Engineer: The target is the bacterial ribosome maturation factor RimM: MDSFNSKIAKIVGFKGLKGDIKLSLETDFDLICGIKSVMLTAPISALPAESINARVDRLYCEGRLVLLKLKGFADRTACEKLLGYTVYTEKEQLRALDEDEWWIDDLIGLTVYIRHPLKIFGKVSTVYGDSNMTLAVCDKAGKEYLVPFVKALVPVVNIAEGRIEIENIPGLLDESVDDSVDESGDDSEEDQE

The starting minibinder, 80 residues long, is: QEEEEERGRNVRRFRFRKGGREFEIELRFPKDGFVSPEDLRRFLRQFRRAKPEERADRRRAVRPYGANENDREKLRARFQ

The two are predicted to dock like this:
């Protein structure tokens, strides 16, 4: 079966005439910088089920641009049909995660426990943020709470057991996101800081 | 030991975009890594009011604040 199921980027343009492909990343560059091969898949709307396997010649950053060169795609003309293609690689080619590092996809859906004693609270519904993350946790009633993803508040992540554990210090789970849409008059309480 | 004290720096900035504008909210950590209830309430109140719209990409990896800095340096070396 095809092992190229790790989506890493979309082809959004080209730079120069020598086959440098501009990528919009779907993951961090640091996870993909060592990949050796990719599978390119056409948008469903453009072509039915077309996939192209290619070896990576070079994958690099230039300023804010992420650029990919593929073996066998030596000039812009050869690359132009690839506009809008999705780039996949094998999970095994990605940088191995550190012991305190997890895929966001693996965090979503985990059961959330409150510690001392261990008690089920809800599930991770999503994650917000770009560089520093905040977990959204939904309780049994569907109310959403925000938990900053920091070791002091989330000391345990256990993917194998499907759970996280949080420290419920005062203020953390007192208000859901829905509760915080109260009247704007509540903003005056910030003056007491 | 000195490196651990530097890693215990007391502010983490959470950045996000809403309506094309960039927002930044700080969460303070004392040197010992505790999060005080007052600082947490302030952070969460600001975060809830901002109502972030950008969900993190599910294909990205994440680590909680306090991750080992040596792993970040290894990553930088791989970019050369």
């Amino acid at each position: 079966m095809d092992s190229f199921n790790s989506k890493i980027a979309k082809i959004v343009g080209f730079k120069g005439l020598k086959g440098d492909i501009k990528l919009s990343l779907e993951t961090d560059f640091d996870l993909i910088c060592g990949i050796k091969s990719v599978m390119l898949t056409a948008p469903i709307s453009a072509l039915p089920a077309e996939s192209i396997n290619a070896r990576v010649d070079r994958l690099y950053c230039e300023g804010r641009l992420v650029l990919l060169k593929l073996k066998g795609f030596a000039d812009r003309t050869a690359c132009e049909k690839l506009l809008g293609y999705t780039v996949y690689t094998e999970k095994e080619q990605l940088r191995a995660l550190d012991e305190d590092e997890w895929w966001i996809d693996d965090l979503i859906g985990l059961t959330v426990y409150i510690r001392h004693p261990l008690k089920i609270f809800g599930k991770v519904s999503t994650v917000y943020g770009d560089s520093n993350m905040t977990l959204a946790v939904c309780d049994k009633a569907g109310k959403e709470y925000l938990v900053p993803f920091v070791k002091a508040l989330v000391p345990v992540v256990n993917i194998a057991e499907g759970r996280i554990e949080i420290e419920n210090i005062p203020g953390l789970l007192d208000e859901s996101v829905d509760d915080s849409v109260d009247e704007s008059g509540d903003d005056s309480e910030e003056d007491q800081e | 030991q000195e490196e651990e004290e530097e890693r215990g720096r007391n502010v983490r900035r959470f950045r996000f975009r809403k309506g094309g504008r960039e927002f930044e909210i700080e969460l303070r950590f004392p040197k010992d890594g505790f999060v005080s209830p007052e600082d947490l309430r302030r952070f969460l109140r600001q975060f809830r009011r901002a109502k972030p719209e950008e969900r993190a990409d599910r294909r990205r990896a994440v680590r909680p604040y306090g991750a080992n800095e040596n792993d970040r340096e290894k990553l930088r070396a791989r970019f050369q």

Where do they meet?

Analyst: The binder's strands and second helix cover a largely hydrophobic target patch around M133, L146 and P148. A long, arginine-rich binder loop pairs with the target backbone near acidic residues such as D28, D105 and D130. All structures and binding outcomes here are computed, not measured.

Engineer: Binder R48, in helix 2, forms a salt bridge with target E175 and touches S180. Does R48->K send binding up, down or nowhere?

Analyst: Down, by prediction, so the start remains our reference. Lysine keeps the bridge and bonds to target G171's backbone, but the pose shifts and several strand contacts disappear. Arginine's reach may help seat the binder.

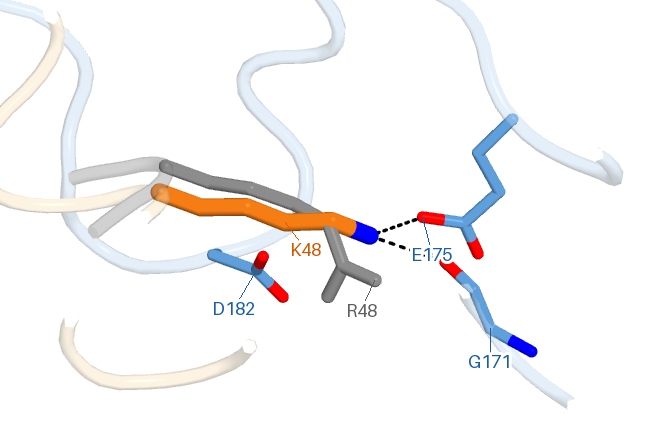
R48->K near target G171 and E175, with the old binder laid onto the new pose (old side chain gray, new orange, target blue). Only one of the repeated predictions is pictured each time, with dashes for its possible hydrogen bonds; the text counts only contacts that most of the models share.

Engineer: Binder loop residue R58 contacts target I108 and holds D105 by backbone bond and salt bridge. How does R48->K + R58->Y compare?

Analyst: It is predicted to bind far more weakly than the reference, and no reliable pose emerges. Removing the charge facing target D105 plausibly compounds the cost of R48->K.

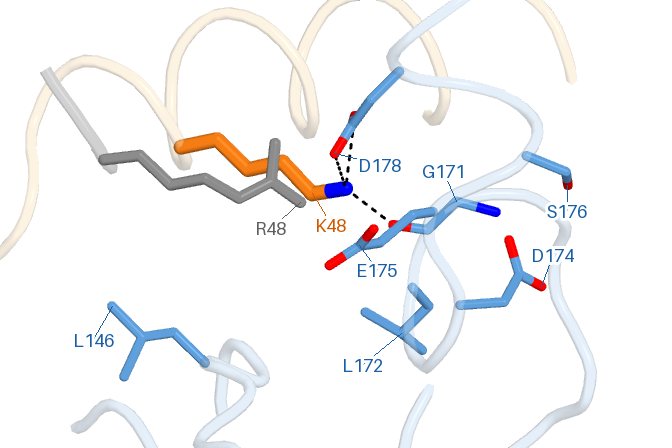
R48->K with target G171, L172 and E175.

Engineer: In the binder's loops, V35 grazes target A152 and I169, and R55 rests on target Y128. Is V35->I + R55->P better, worse or the same?

Analyst: Better in the predictions, and it becomes the reference. Isoleucine settles against target A152 and L153, while proline only skims T126 to Y128. Added hydrophobic contact or a stiffer loop could be responsible.

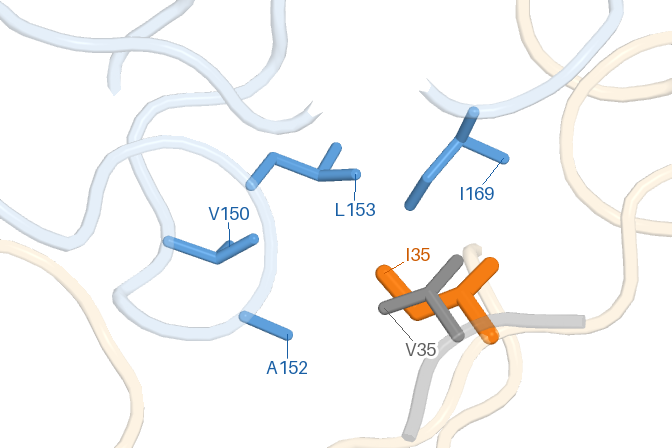
V35->I with target A152, L153 and I169.

Engineer: Besides that lightly touching P55, the loop has R59, which lies against target K7 and makes a backbone bond with T27. What does P55->L + R59->K do to complex formation?

Analyst: It is predicted to be disfavoured. Leucine reaches target I104, G129 and M133, and lysine bridges to D105 but approaches positive K91. Target V127's backbone bond switches from binder A56 to L55, suggesting a costly loop rearrangement.

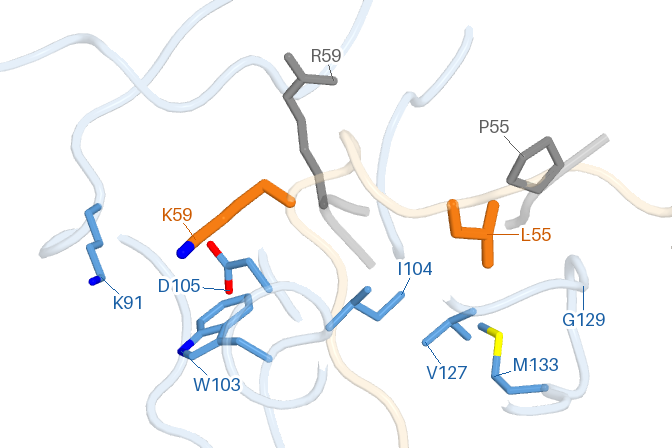
P55->L + R59->K with target K91, D105, V127 and M133.

Engineer: Binder A56 bonds to target V127 and touches M133, while R60 bridges to target D28 and D130. Does the loop mutant A56->G + R59->K + R60->K favour or disfavour binding?

Analyst: It strongly disfavours predicted binding. Backbone bonds to target V127 and I104 survive, but alanine's packing and both bridges vanish, and binder K59 turns to target N5. The side chains probably matter, though their individual shares are unknown.

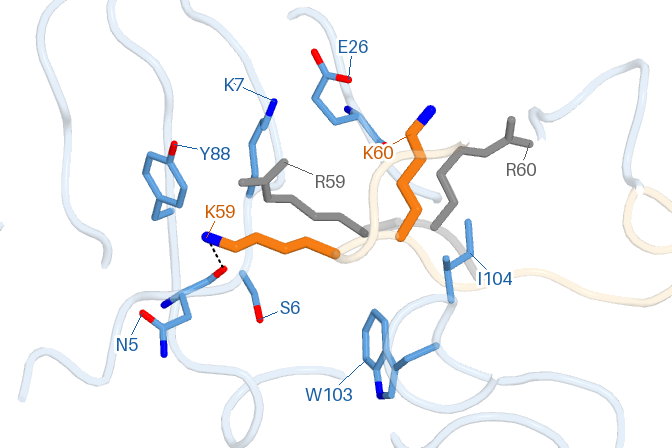
R59->K + R60->K with target N5, E26 and I104.

Engineer: Binder R41, in helix 2, brushes target P170 and G171, and loop residue G66 has no lasting contact. Up, down or flat for R41->I + G66->I?

Analyst: Predicted binding goes down. The isoleucines meet target V177 and K151 respectively, but helix 2 loses packing against target L146 and L172, perhaps a poor exchange.

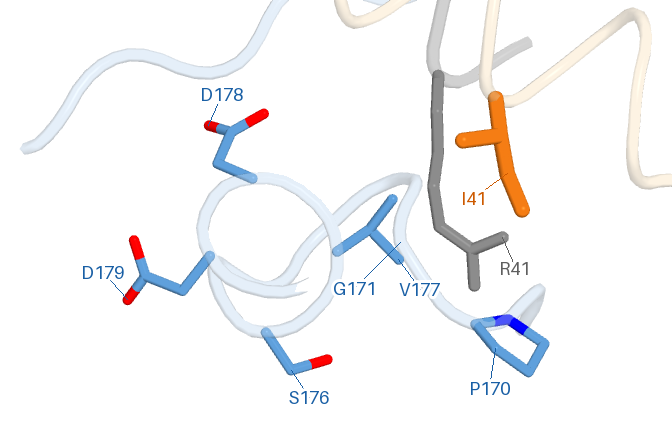
R41->I with target P170, G171 and V177.

Engineer: Binder F14, in strand 1, covers target N132, M133 and P148. Loop residue P64 nestles among target W102, F149, V150 and K151. How does F14->H + R60->K + P64->I bind?

Analyst: More weakly than the reference, as modelled. Isoleucine adds target D100 and V154, but histidine retains only N132, and lysine swaps the D28 and D130 bridges for one with E26. Those losses may outweigh the gain.

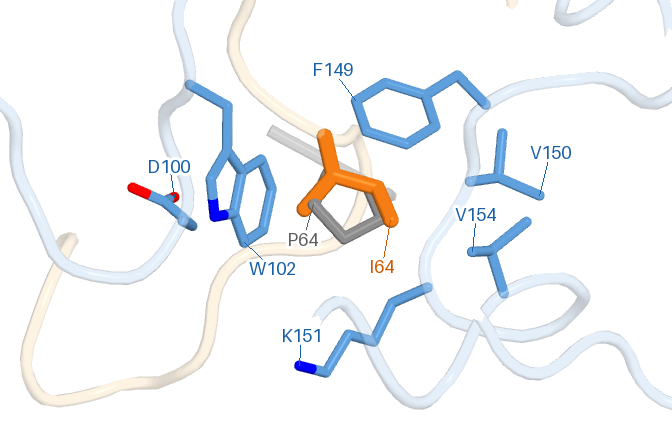
P64->I with target D100, W102, F149 and V154.

Engineer: Binder R13, in strand 1, makes a backbone bond with target N132. Loop residue Y65 pairs with the backbone of target F149 and K151 and touches V150. Is R13->E + F14->H + Y65->H better, worse or the same?

Analyst: Far worse, by prediction. Binder H65 adds a bond to target N132, but E13 disengages, H14 merely grazes target V150, and the pose moves. Losing phenylalanine from the hydrophobic patch is again a suspect.

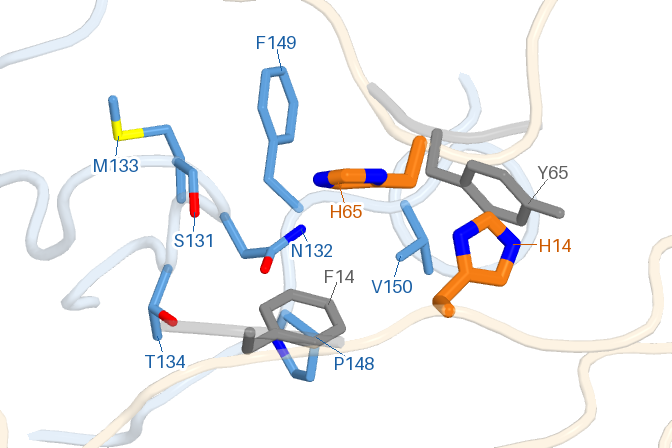
F14->H + Y65->H with target N132, M133, P148 and V150.

Engineer: What is expected of F14->A + R41->T + A56->T, which replaces two residues touching target M133 and one skimming P170?

Analyst: Complex formation is predicted to be strongly disfavoured. There is no dependable pose to inspect, although removing the aromatic ring and adding a branched side chain beside target V127 could both spoil the fit.

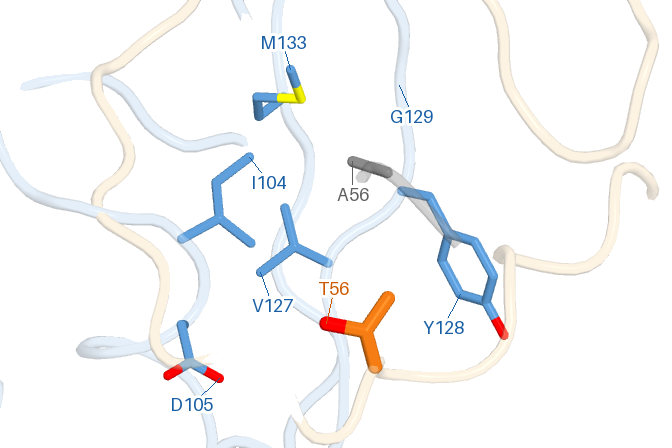
A56->T, laid onto the earlier design's pose, with target V127, Y128 and M133.

Engineer: Binder F47, in helix 2, sits against target T134 and L146. Does F47->M favour or disfavour binding?

Analyst: It favours predicted binding and joins the reference. Methionine keeps both partners, binder F16 gains target Y128 and T134, and R48 bonds to target G171, although two other helix contacts lapse. A flexible hydrophobic chain may leave room for strand 1 to settle.

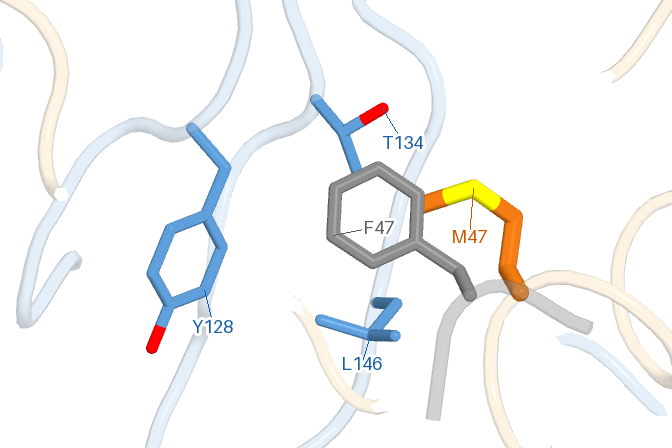
F47->M with target Y128, T134 and L146.

Engineer: In binder strand 2, R21 has no regular partner and L27 touches target P148. Up, down or flat for R21->K + L27->E?

Analyst: Sharply down, as computed. Neither new residue engages, and binder F16 and I35 lose target Y128 and L153 respectively. A charge beside the hydrophobic patch is the likelier cause, though it is not isolated.

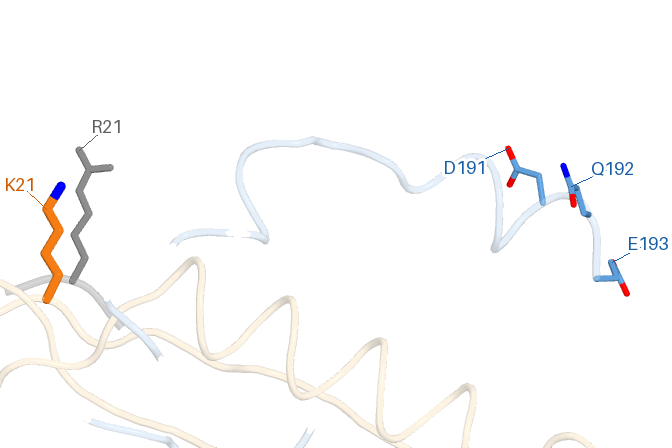
R21->K with target D191, Q192 and E193.

Engineer: In the binder loop, D57 sits near the similarly charged target E26, and Y65 now pairs with target K151's backbone. E69, in helix 3, has no stable contact. How does D57->N + Y65->T + E69->R compare?

Analyst: It is predicted to bind more tightly and becomes the reference. Asparagine bonds to target E26's backbone, threonine bonds to N132 and pairs with F149's backbone, and arginine stays unengaged. Reduced repulsion and new hydrogen bonds may both contribute.

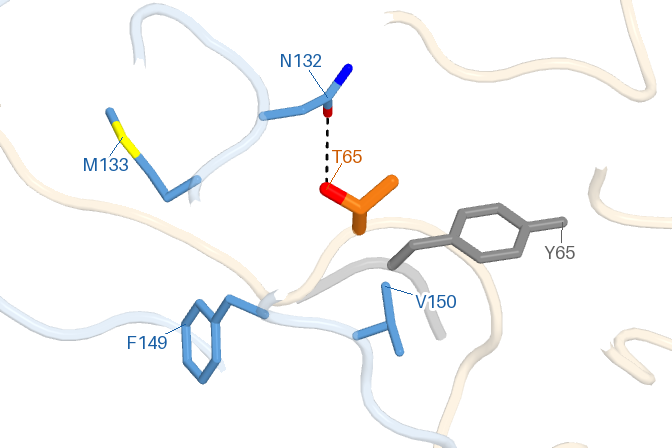
Y65->T with target N132, F149 and V150.

Engineer: Binder loop residue A61 fits among target L31, L97, E101 and W103. Is A61->P better, worse or the same?

Analyst: Worse in the predictions. Proline keeps all but E101, while binder F16 and M47 lose packing despite gains elsewhere. Its ring may constrain a stretch that pairs with the target backbone.

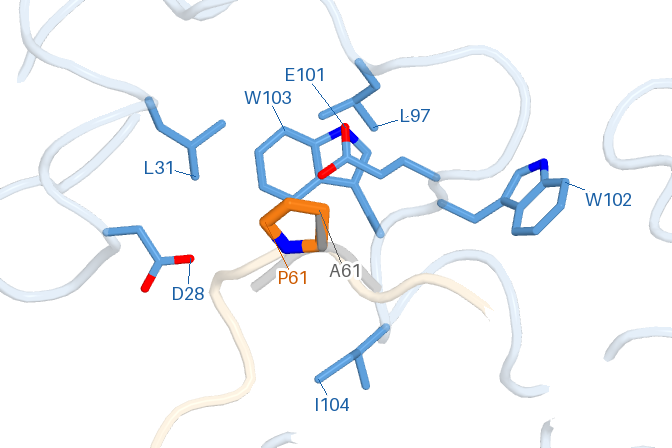
A61->P with target L31, L97, E101 and W103.

Engineer: Binder D39, in helix 2, makes no persistent contact. What does D39->A + A61->P do to complex formation?

Analyst: It is predicted to be disfavoured. A39 finds no partner, and proline keeps all four target neighbours, so losing E101 cannot explain both proline mutants. Both lose binder F16's contact with target T134, possibly reflecting a subtly altered fit.

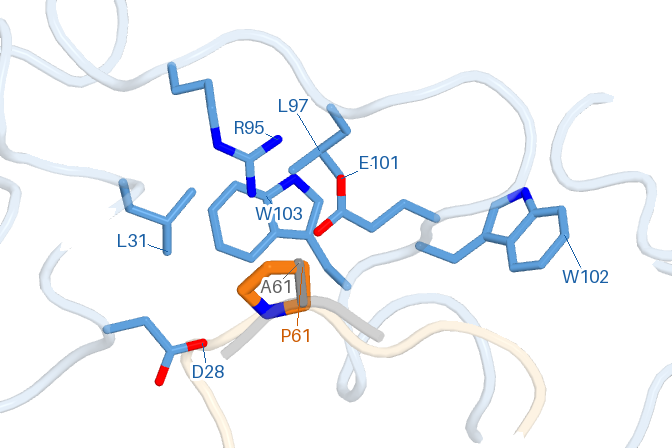
A61->P with target L31, R95, L97 and W103.

Engineer: Binder loop residue E53 just reaches target Y128. Does E53->V favour or disfavour binding?

Analyst: It disfavours modelled binding. Valine touches Y128 just as lightly, and binder R48 loses its bond to target G171 while packing grows elsewhere. The contacts offer no clear explanation.

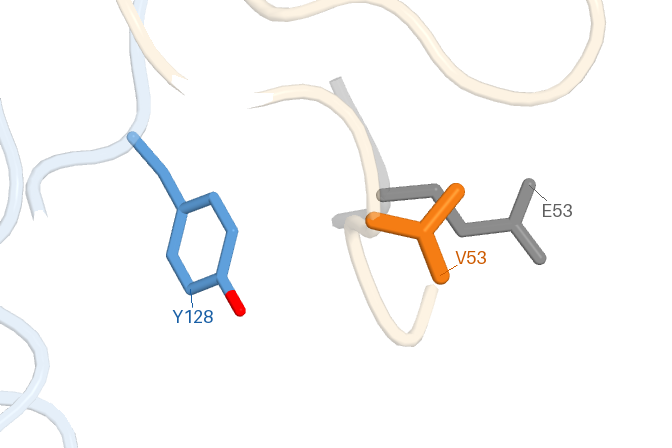
E53->V with target Y128.

Engineer: Which design comes out best overall?

Analyst: The one carrying V35->I + F47->M + R55->P + D57->N + Y65->T + E69->R, predicted to bind far better than the start, with a confidently modelled interface: QEEEEERGRNVRRFRFRKGGREFEIELRFPKDGFISPEDLRRFLRQMRRAKPEEPANRRRAVRPTGANRNDREKLRARFQ

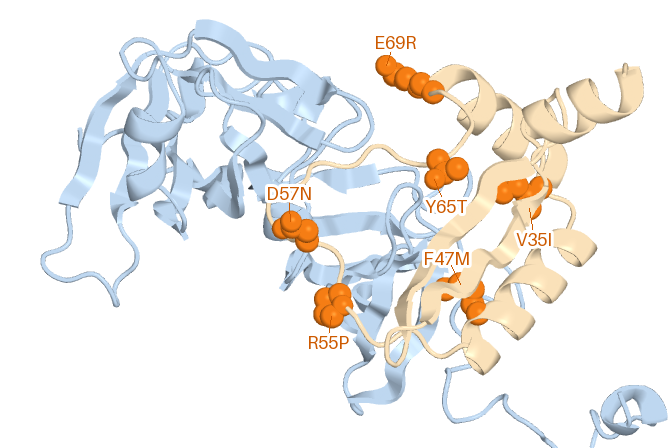
The final complex, with the target pale blue, the binder pale orange and the changed side chains as orange spheres.

Engineer: What does this target want from a binder?

Analyst: The predictions favour a hydrophobic face over target M133, L146 and P148. That means keeping binder F14 and L27 and using flexible methionine at 47, the only gain traced to a single mutation. Beside it, arginine suits position 48, facing target E175, better than lysine.

They also favour a binder loop that pairs with the target backbone, with small alanines at 56 and 61 and arginines at 58 and 60 meeting target D105, D28 and D130. Binder I35 with P55, and neutral, polar N57 and T65 with R69, are supported only as groups.

They argue against proline at 61 and, on evidence from combined mutations, against polar replacements at 14 or 27 and giving up the salt bridges at 58 and 60.